Side-chain replacements in a minibinder against a bacterial DUF4258 domain-containing protein

The starting design is an 85-residue minibinder whose modelled contacts with the target come almost entirely from its fourth helix.

Target sequence: MRKYVLSSHAKTVITERSIKTEWLEQVFAKPDKLDADPDDPDLKHAFGRIAEHGNRVLRVVYNDSVRPIMIVTVYFDRGMRNKP

Starting binder sequence: SAFRELIRLPKEAVDNPENSNLAILRFALRLARKLEGSHPKIYDYLRTSLAKAEKSEDEGERFYLIYKALRVVVRKMDEEEAAQQ

Co-folded model of the target and the binder:
Amino acid sequence: MRKYVLSSHAKTVITERSIKTEWLEQVFAKPDKLDADPDDPDLKHAFGRIAEHGNRVLRVVYNDSVRPIMIVTVYFDRGMRNKP
Amino acid sequence: SAFRELIRLPKEAVDNPENSNLAILRFALRLARKLEGSHPKIYDYLRTSLAKAEKSEDEGERFYLIYKALRVVVRKMDEEEAAQQ
Repeated sequence: MRKYVLSSHAKTVITERSIKTEWLEQVFAKPDKLDADPDDPDLKHAFGRIAEHGNRVLRVVYNDSVRPIMIVTVYFDRGMRNKP
Repeated sequence: SAFRELIRLPKEAVDNPENSNLAILRFALRLARKLEGSHPKIYDYLRTSLAKAEKSEDEGERFYLIYKALRVVVRKMDEEEAAQQ
């Protein structure tokens, strides 16, 4: 898995939303979907379903132009949410 | 120039991992005021992006939208400066 740091904002969101480190690392390392940002070529969007959290989709937004990679923010993506 | 110094400071603030939602928003609003008269197309982009961020109820999504908008604005300003040479 590539080395990363969390932005101050990402640390706050992870704590406030009770996002587990293993969910973040699962999606960052092996996303179900990986998109380049439409407006900023240095940003990437990694998406992954979290089975133990209602199969909700976690989105990890990261800046791939710096090393270590900076995770800008993390949140559950409303647009990828599907009903069975 | 003074304008170049102002743009560099915003870029550093956006890329600083210690930035908060309130700090990044305050900076974005200050930048928008400076762009309104001088760079109307870039101003329009930033204003539209901030309006979209304001409508978001998710804190993470809001931060992403503002963060991205500022990075794009800085790039657009750099591109305009380079094109004048």

All structures and outcomes here are computed, not measured, with effects on binding judged from how well each predicted interface scores.

The middle of the helix lays aromatic side chains across the target's strands. Binder F63 rests against target H9 and V72. Binder Y64 covers target V61 and hydrogen-bonds to D37 and H45, while binder Y67 lies over target L43, M70 and V72 and hydrogen-bonds to N63. Further along, binder K68, R71 and R75 face an acidic target loop carrying D37, D39, D40 and D42. At the other end, binder D58 pairs with target R17, and binder E61 leans on target Y75. Each round alters the baseline, the best design so far, and replacements always refer to binder positions.

Round 1 changes K to M at position 68 and R to K at position 71, and the variant ranks far lower. In the baseline, K68 forms salt bridges with target D37 and D39, and R71 with target D40 and D42. The variant cannot be placed reliably on the target. Methionine removes a charge, and lysine offers fewer hydrogen bonds than arginine, so a weaker hold on the acidic loop is plausible, though the two effects cannot be separated.

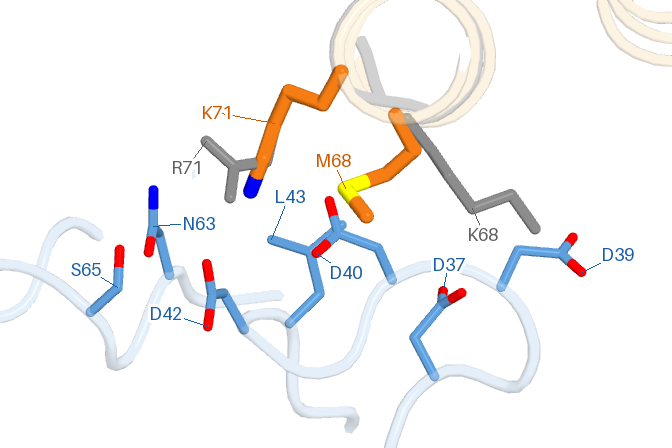
K68M and R71K near target D37, D39, D40 and D42, with the variant laid onto the earlier design's pose, old side chains gray, new ones orange and target residues blue. Throughout, dashed lines are the polar contacts of just the one model drawn; the discussion ignores those that don't recur across predictions.

Round 2 tries Y to M at position 67 alone. It underperforms badly in silico, and the prediction settles on no dependable binding mode. Methionine is hydrophobic, but it has neither the flat ring that covers target L43, M70 and V72 nor the hydroxyl to reach N63. Hydrophobicity alone appears insufficient here.

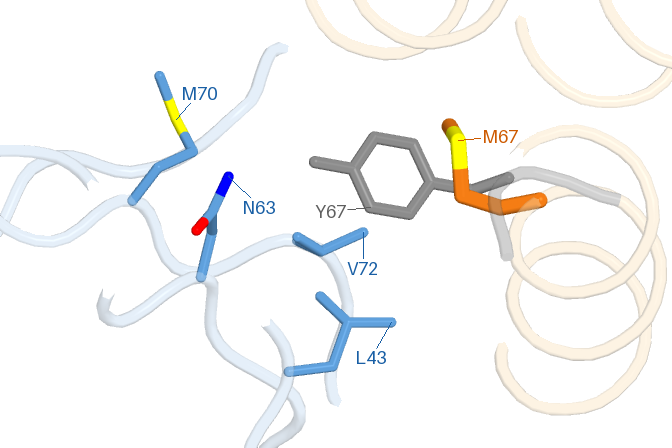
Y67M with target L43, N63, M70 and V72.

In round 3, N to D at position 19 and R to Q at position 71 leave the ranking about level. Loop residue 19 only grazes target H9 before the change and keeps no regular contact afterward. Q71 trades two salt bridges for a hydrogen bond to target D40. Meanwhile binder R75 gains a salt bridge to D40, binder Y64 reaches target L43, and binder S20 meets target H9, which may compensate. The baseline stays.

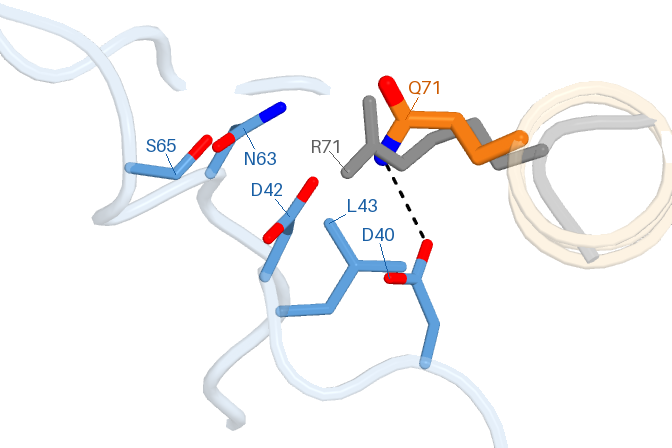
R71Q with target D40, D42, L43, N63 and S65.

Round 4, E to P at position 59, also ranks about the same. The glutamate sits near target E16, a like charge, whereas proline just brushes target H9. Proline is often tolerated at the start of a helix, as here, but removing the apparent repulsion brings no clear benefit and the replacement is not kept.

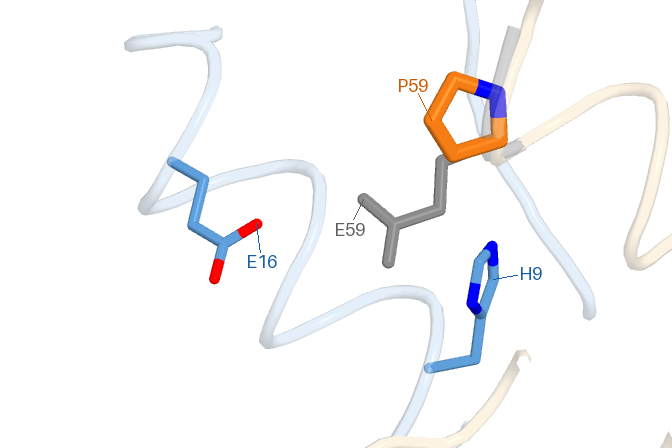
E59P with target H9 and E16.

Round 5 combines Y to V at position 67 with R to V at position 75. The design falls far below the baseline, with no trustworthy placement on the target. Valine is too short to stand in for the tyrosine ring, and its side chain cannot make the hydrogen bond from R75 to the backbone of target D39. It is also a weak helix former, so either replacement could contribute.

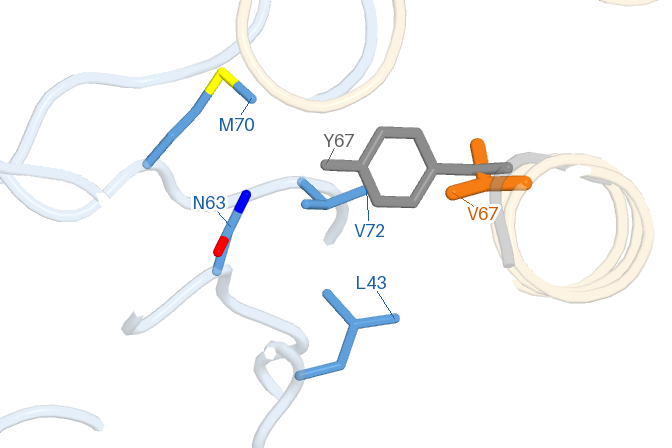
Y67V with target L43, N63, M70 and V72.

With D to M at position 58, round 6 performs on a par with the baseline. This loop residue gives up its salt bridge to target R17, stays against Y75 and adds contact with R78. Binder E59 takes over the pairing with R17, and binder R75 picks up target D40. The exchanges seem to balance, and D58 is retained.

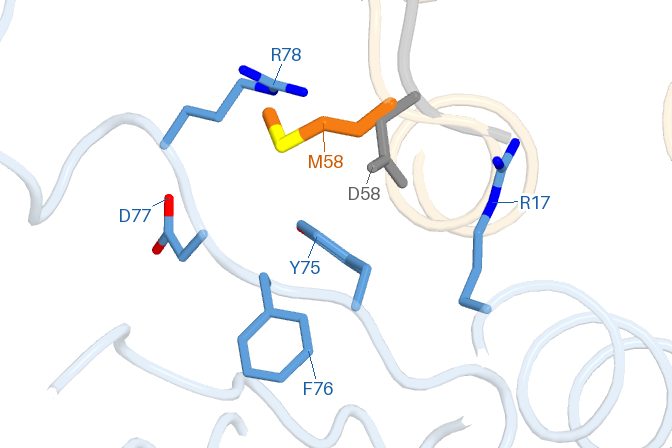
D58M with target R17, Y75, F76, D77 and R78.

Round 7 makes V to T at position 14 and E to P at position 61, and it outperforms the baseline in silico. The direct contacts change little: T14, in the first helix, now skims target N63 and M70, and P61 lies against target Y75 as the glutamate did. The gains appear nearby, where binder D15 meets target V66 and binder P17 settles against target V5 and M70, although binder D58 leaves Y75. Proline may steady the start of the fourth helix, or threonine may help seat the end of the first, but neither is tested alone. Both enter the new baseline.

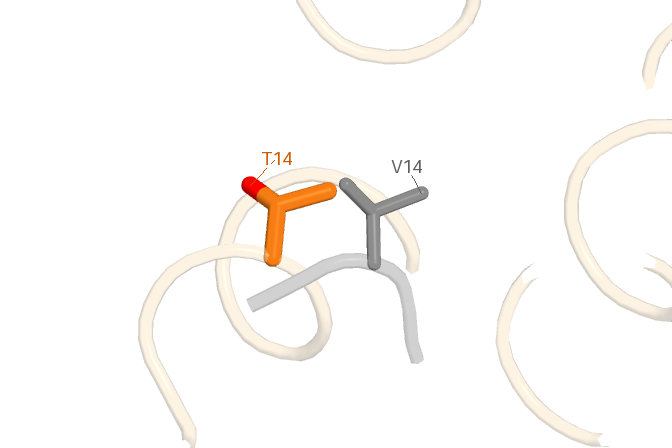
V14T, with no target residue close enough to be drawn.

Round 8 introduces Y to F at position 67 and R to H at position 71. The result ranks much lower, and the binder adopts a different pose. F67 keeps target L43 and V72 but trades M70 and the N63 hydrogen bond for V61 and T73. H71 sits against target V72, without the salt bridges to D40 and D42. These polar links may be what holds the helix in register.

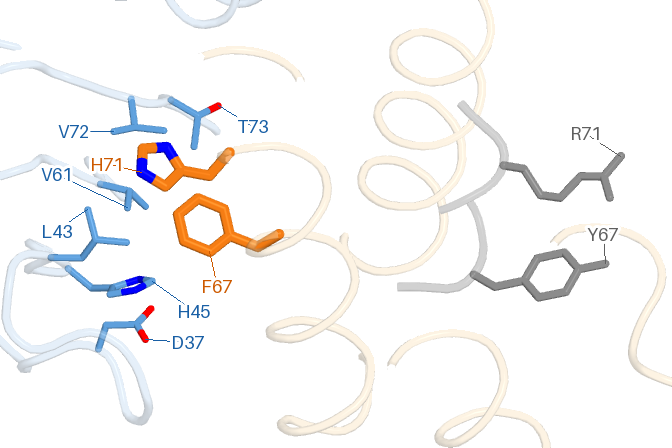
Y67F and R71H with target L43, H45, V61, V72 and T73, the old binder laid onto the new pose.

In round 9, E to R at position 18 and G to D at position 60 underperform by a wide margin in silico. R18 loses the glutamate's faint contact with target S8 and K11. D60 gains a salt bridge to target R17 and touches Y75, yet binder D15 comes away from target V66, binder P17 from target V5, and binder N21 loses its hydrogen bond to target H9. A side chain in place of glycine may lever the binder away, or arginine may sit poorly near target K11. The new salt bridge does not rescue the pair.

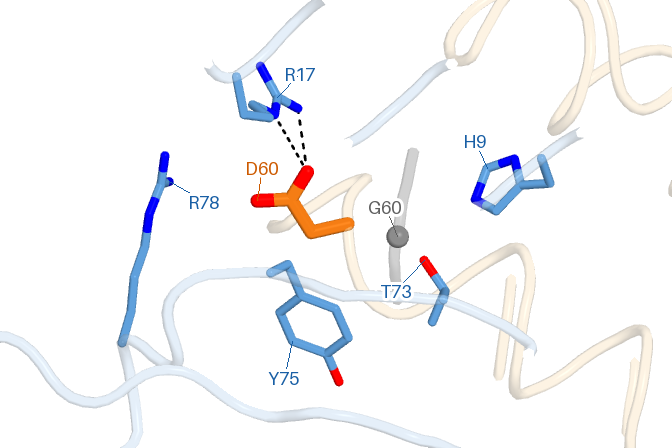
G60D with target H9, R17, T73, Y75 and R78.

Round 10 takes P to L at position 61 and R to F at position 71, and the ranking drops steeply. The predicted arrangement is too uncertain to read new contacts from. Phenylalanine cannot replace the arginine's pairing with target D40 and D42, and leucine gives up any rigidity that proline supplies beside target Y75. Either could matter.

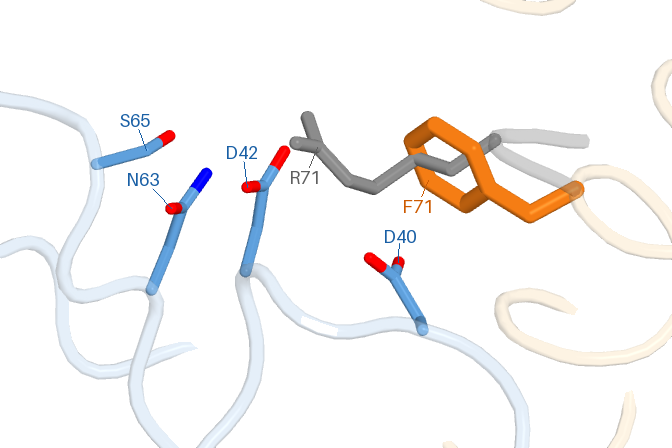
R71F with target D40, D42, N63 and S65.

Round 11 pairs E to M at position 57 with K to P at position 68. It too ranks far lower and yields no reliable complex. E57 has no lasting contact with the target, so suspicion falls mainly on position 68, without proof. Proline there removes the charge that engages target D37 and D39, and in mid-helix it is likely to distort the backbone as well.

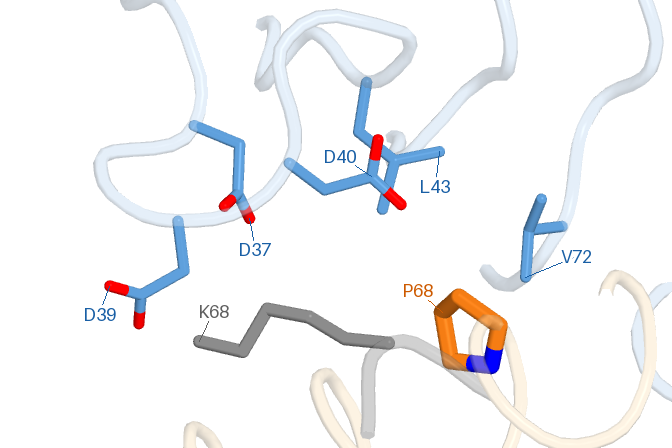
K68P with target D37, D39, D40, L43 and V72.

Round 12 is a single replacement, N to A at position 19, and it ranks higher. Both side chains make only glancing contact with target S8. The one gain is distant, with binder R71 now resting against target L43. The contacts do not really explain the improvement, although a smaller residue might let the loop settle more easily. A19 joins the baseline.

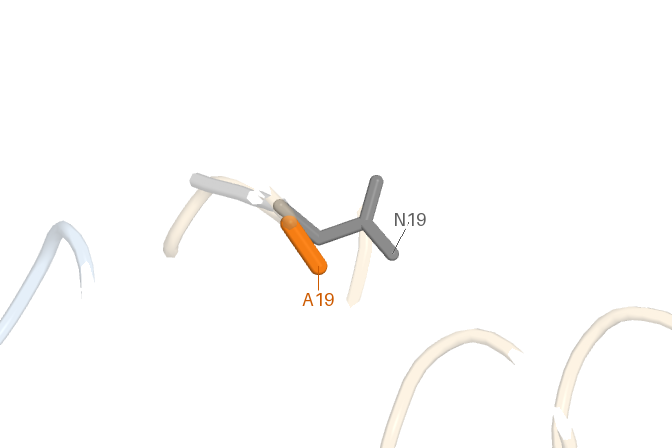
N19A, with no target residue near enough to be drawn.

For round 13, D to N at position 15 and E to D at position 18 produce no clear change in rank. N15 preserves the hydrogen bond to target N63 and the contact with V66. The shorter D18 still grazes target S8 but no longer K11, and binder R71 slips off target L43. Neither conservative replacement is carried forward.

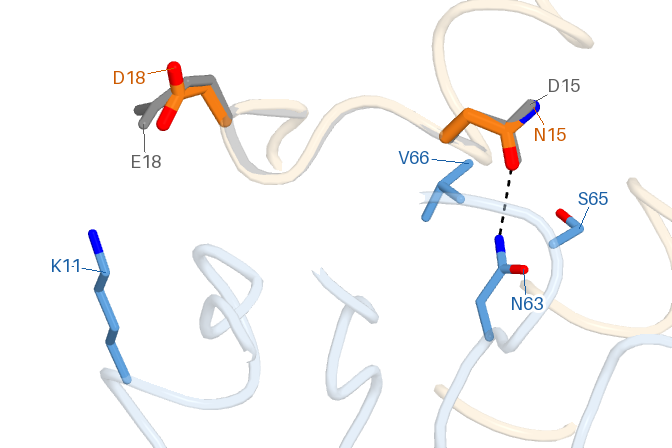
D15N and E18D with target K11, N63, S65 and V66.

Round 14 uses D to F at position 15, again with E to D at position 18, and it underperforms heavily in silico. Neither new residue holds on to the target. Binder P17 loses target V5 and its backbone hydrogen bond with S8, and binder N21 no longer rests on target H9. Since D18 is tolerated in round 13, the phenylalanine is the likely cause. It cannot hydrogen-bond to target N63, and its bulk may dislodge the whole segment.

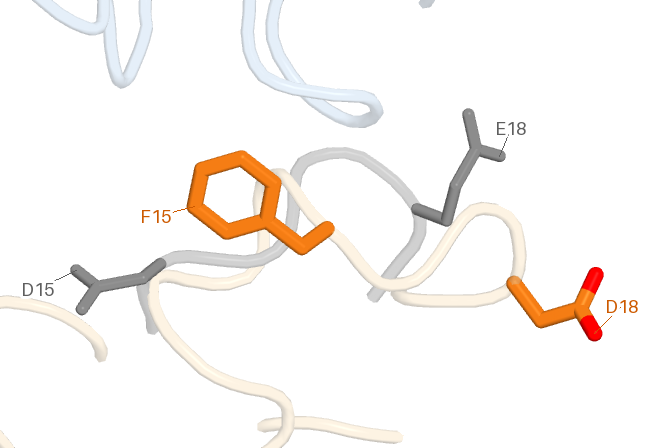
D15F and E18D, with the old binder laid onto the new pose and no target residue close enough to be drawn.

Round 15 changes E to H at position 59 and R to Q at position 71. The variant ranks well below the baseline, and its position on the target is unresolved. In the baseline, E59 lies against target H9 and V13 and forms a salt bridge with R17, so the replacements remove charge pairs at both ends of the interface. Q71 is tolerated in round 3, which points to histidine or the combination, but that comparison involves an earlier baseline.

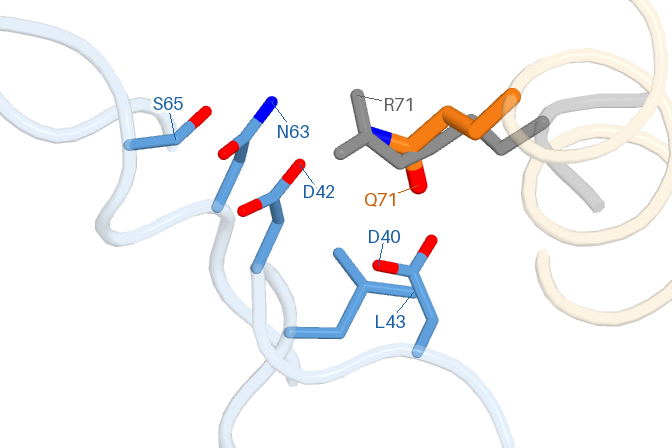
R71Q with target D40, D42, L43, N63 and S65.

In round 16, E to K at position 59 with Y to T at position 67 ranks far lower, again without a credible pose. Lysine might suit target E16, but it also brings a positive charge toward R17. Threonine is too small to cover target L43, M70 and V72. Given round 2, losing the tyrosine could be enough, so little can be concluded about lysine.

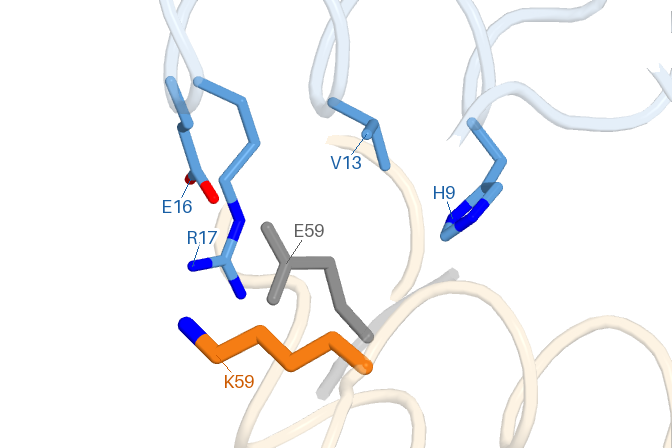
E59K with target H9, V13, E16 and R17.

Round 17 applies E to P at position 59 to the present baseline, and the two rank about equally. Proline gives up the salt bridge to target R17 and the contact with H9, but nestles against V13 and R17 and removes the like charge near E16. That salt bridge therefore looks dispensable, and its loss alone is unlikely to explain rounds 15 and 16. E59 stays.

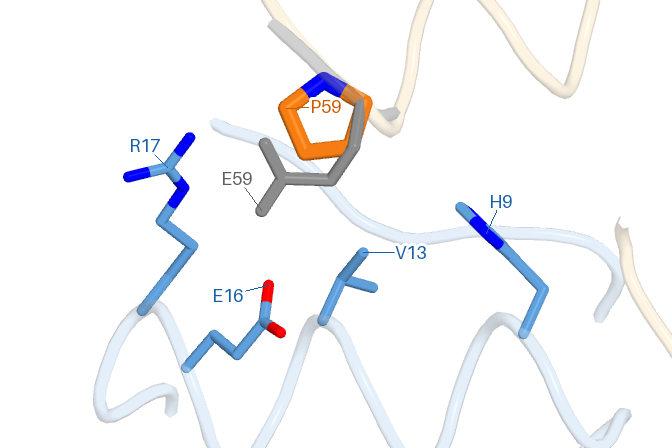
E59P with target H9, V13, E16 and R17.

Round 18 makes Y to F at position 67 on its own, and it underperforms in silico, though less severely than in round 8. The ring still covers target L43, M70 and V72, but the hydrogen bond to N63 is gone and binder R71 loses touch with L43. Because only a hydroxyl is removed, the result suggests that the ring can hold the pose while the hydroxyl adds to predicted binding.

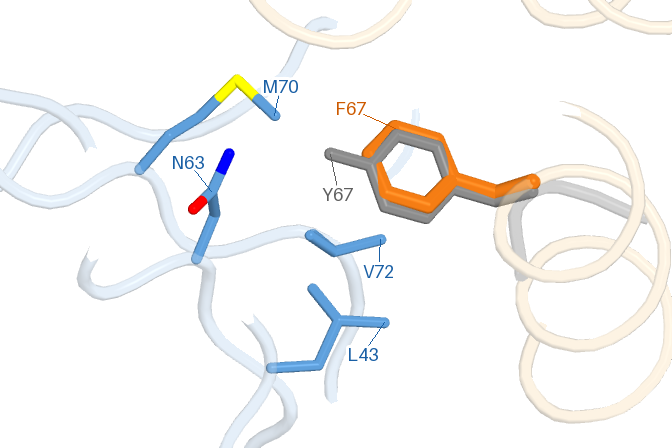
Y67F with target L43, N63, M70 and V72.

In round 19, D to N at position 15 alone matches the baseline. Asparagine keeps the hydrogen bond to target N63 and the contact with V66, so size and hydrogen bonding seem to matter more here than charge. D15 is retained.

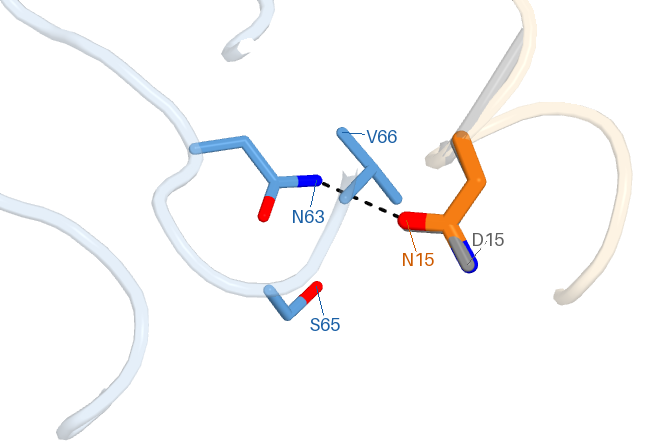
D15N with target N63, S65 and V66.

The best design overall is the one from round 12, carrying V to T at position 14, N to A at position 19 and E to P at position 61. It ranks far higher than the start, and its interface is predicted with confidence.

Final binder sequence: SAFRELIRLPKEATDNPEASNLAILRFALRLARKLEGSHPKIYDYLRTSLAKAEKSEDEGPRFYLIYKALRVVVRKMDEEEAAQQ

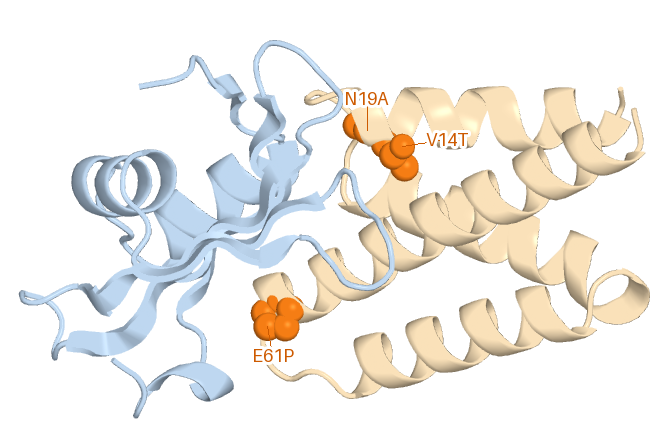
The whole final complex, with the target pale blue, the binder pale orange and the side chains that differ from the start as orange spheres.

The predictions favor a binder that lays an aromatic helix face across the target's strands. Position 67 does best as tyrosine, with its ring over target L43, M70 and V72 and its hydroxyl at N63. Binder F63 and Y64 flank it, though neither is varied. Toward the acidic loop, the predictions favor keeping binder K68, R71 and R75. That evidence comes from paired replacements, and glutamine at 71 is tolerated once.

They also favor a second contact patch, in which a small hydrogen-bonding residue at 15, aspartate or asparagine, meets target N63, binder P17 lies against target V5 and M70, and binder N21 engages target H9. Alanine is preferred to asparagine at 19, and T14 and P61 help as a pair. Position 58 accepts methionine and position 59 accepts proline, without gain. The changes to avoid are loss of the ring or hydroxyl at 67 and bulk at 15 and, less certainly, proline or methionine at 68, aromatic residues at 71, and aspartate at 60 together with arginine at 18.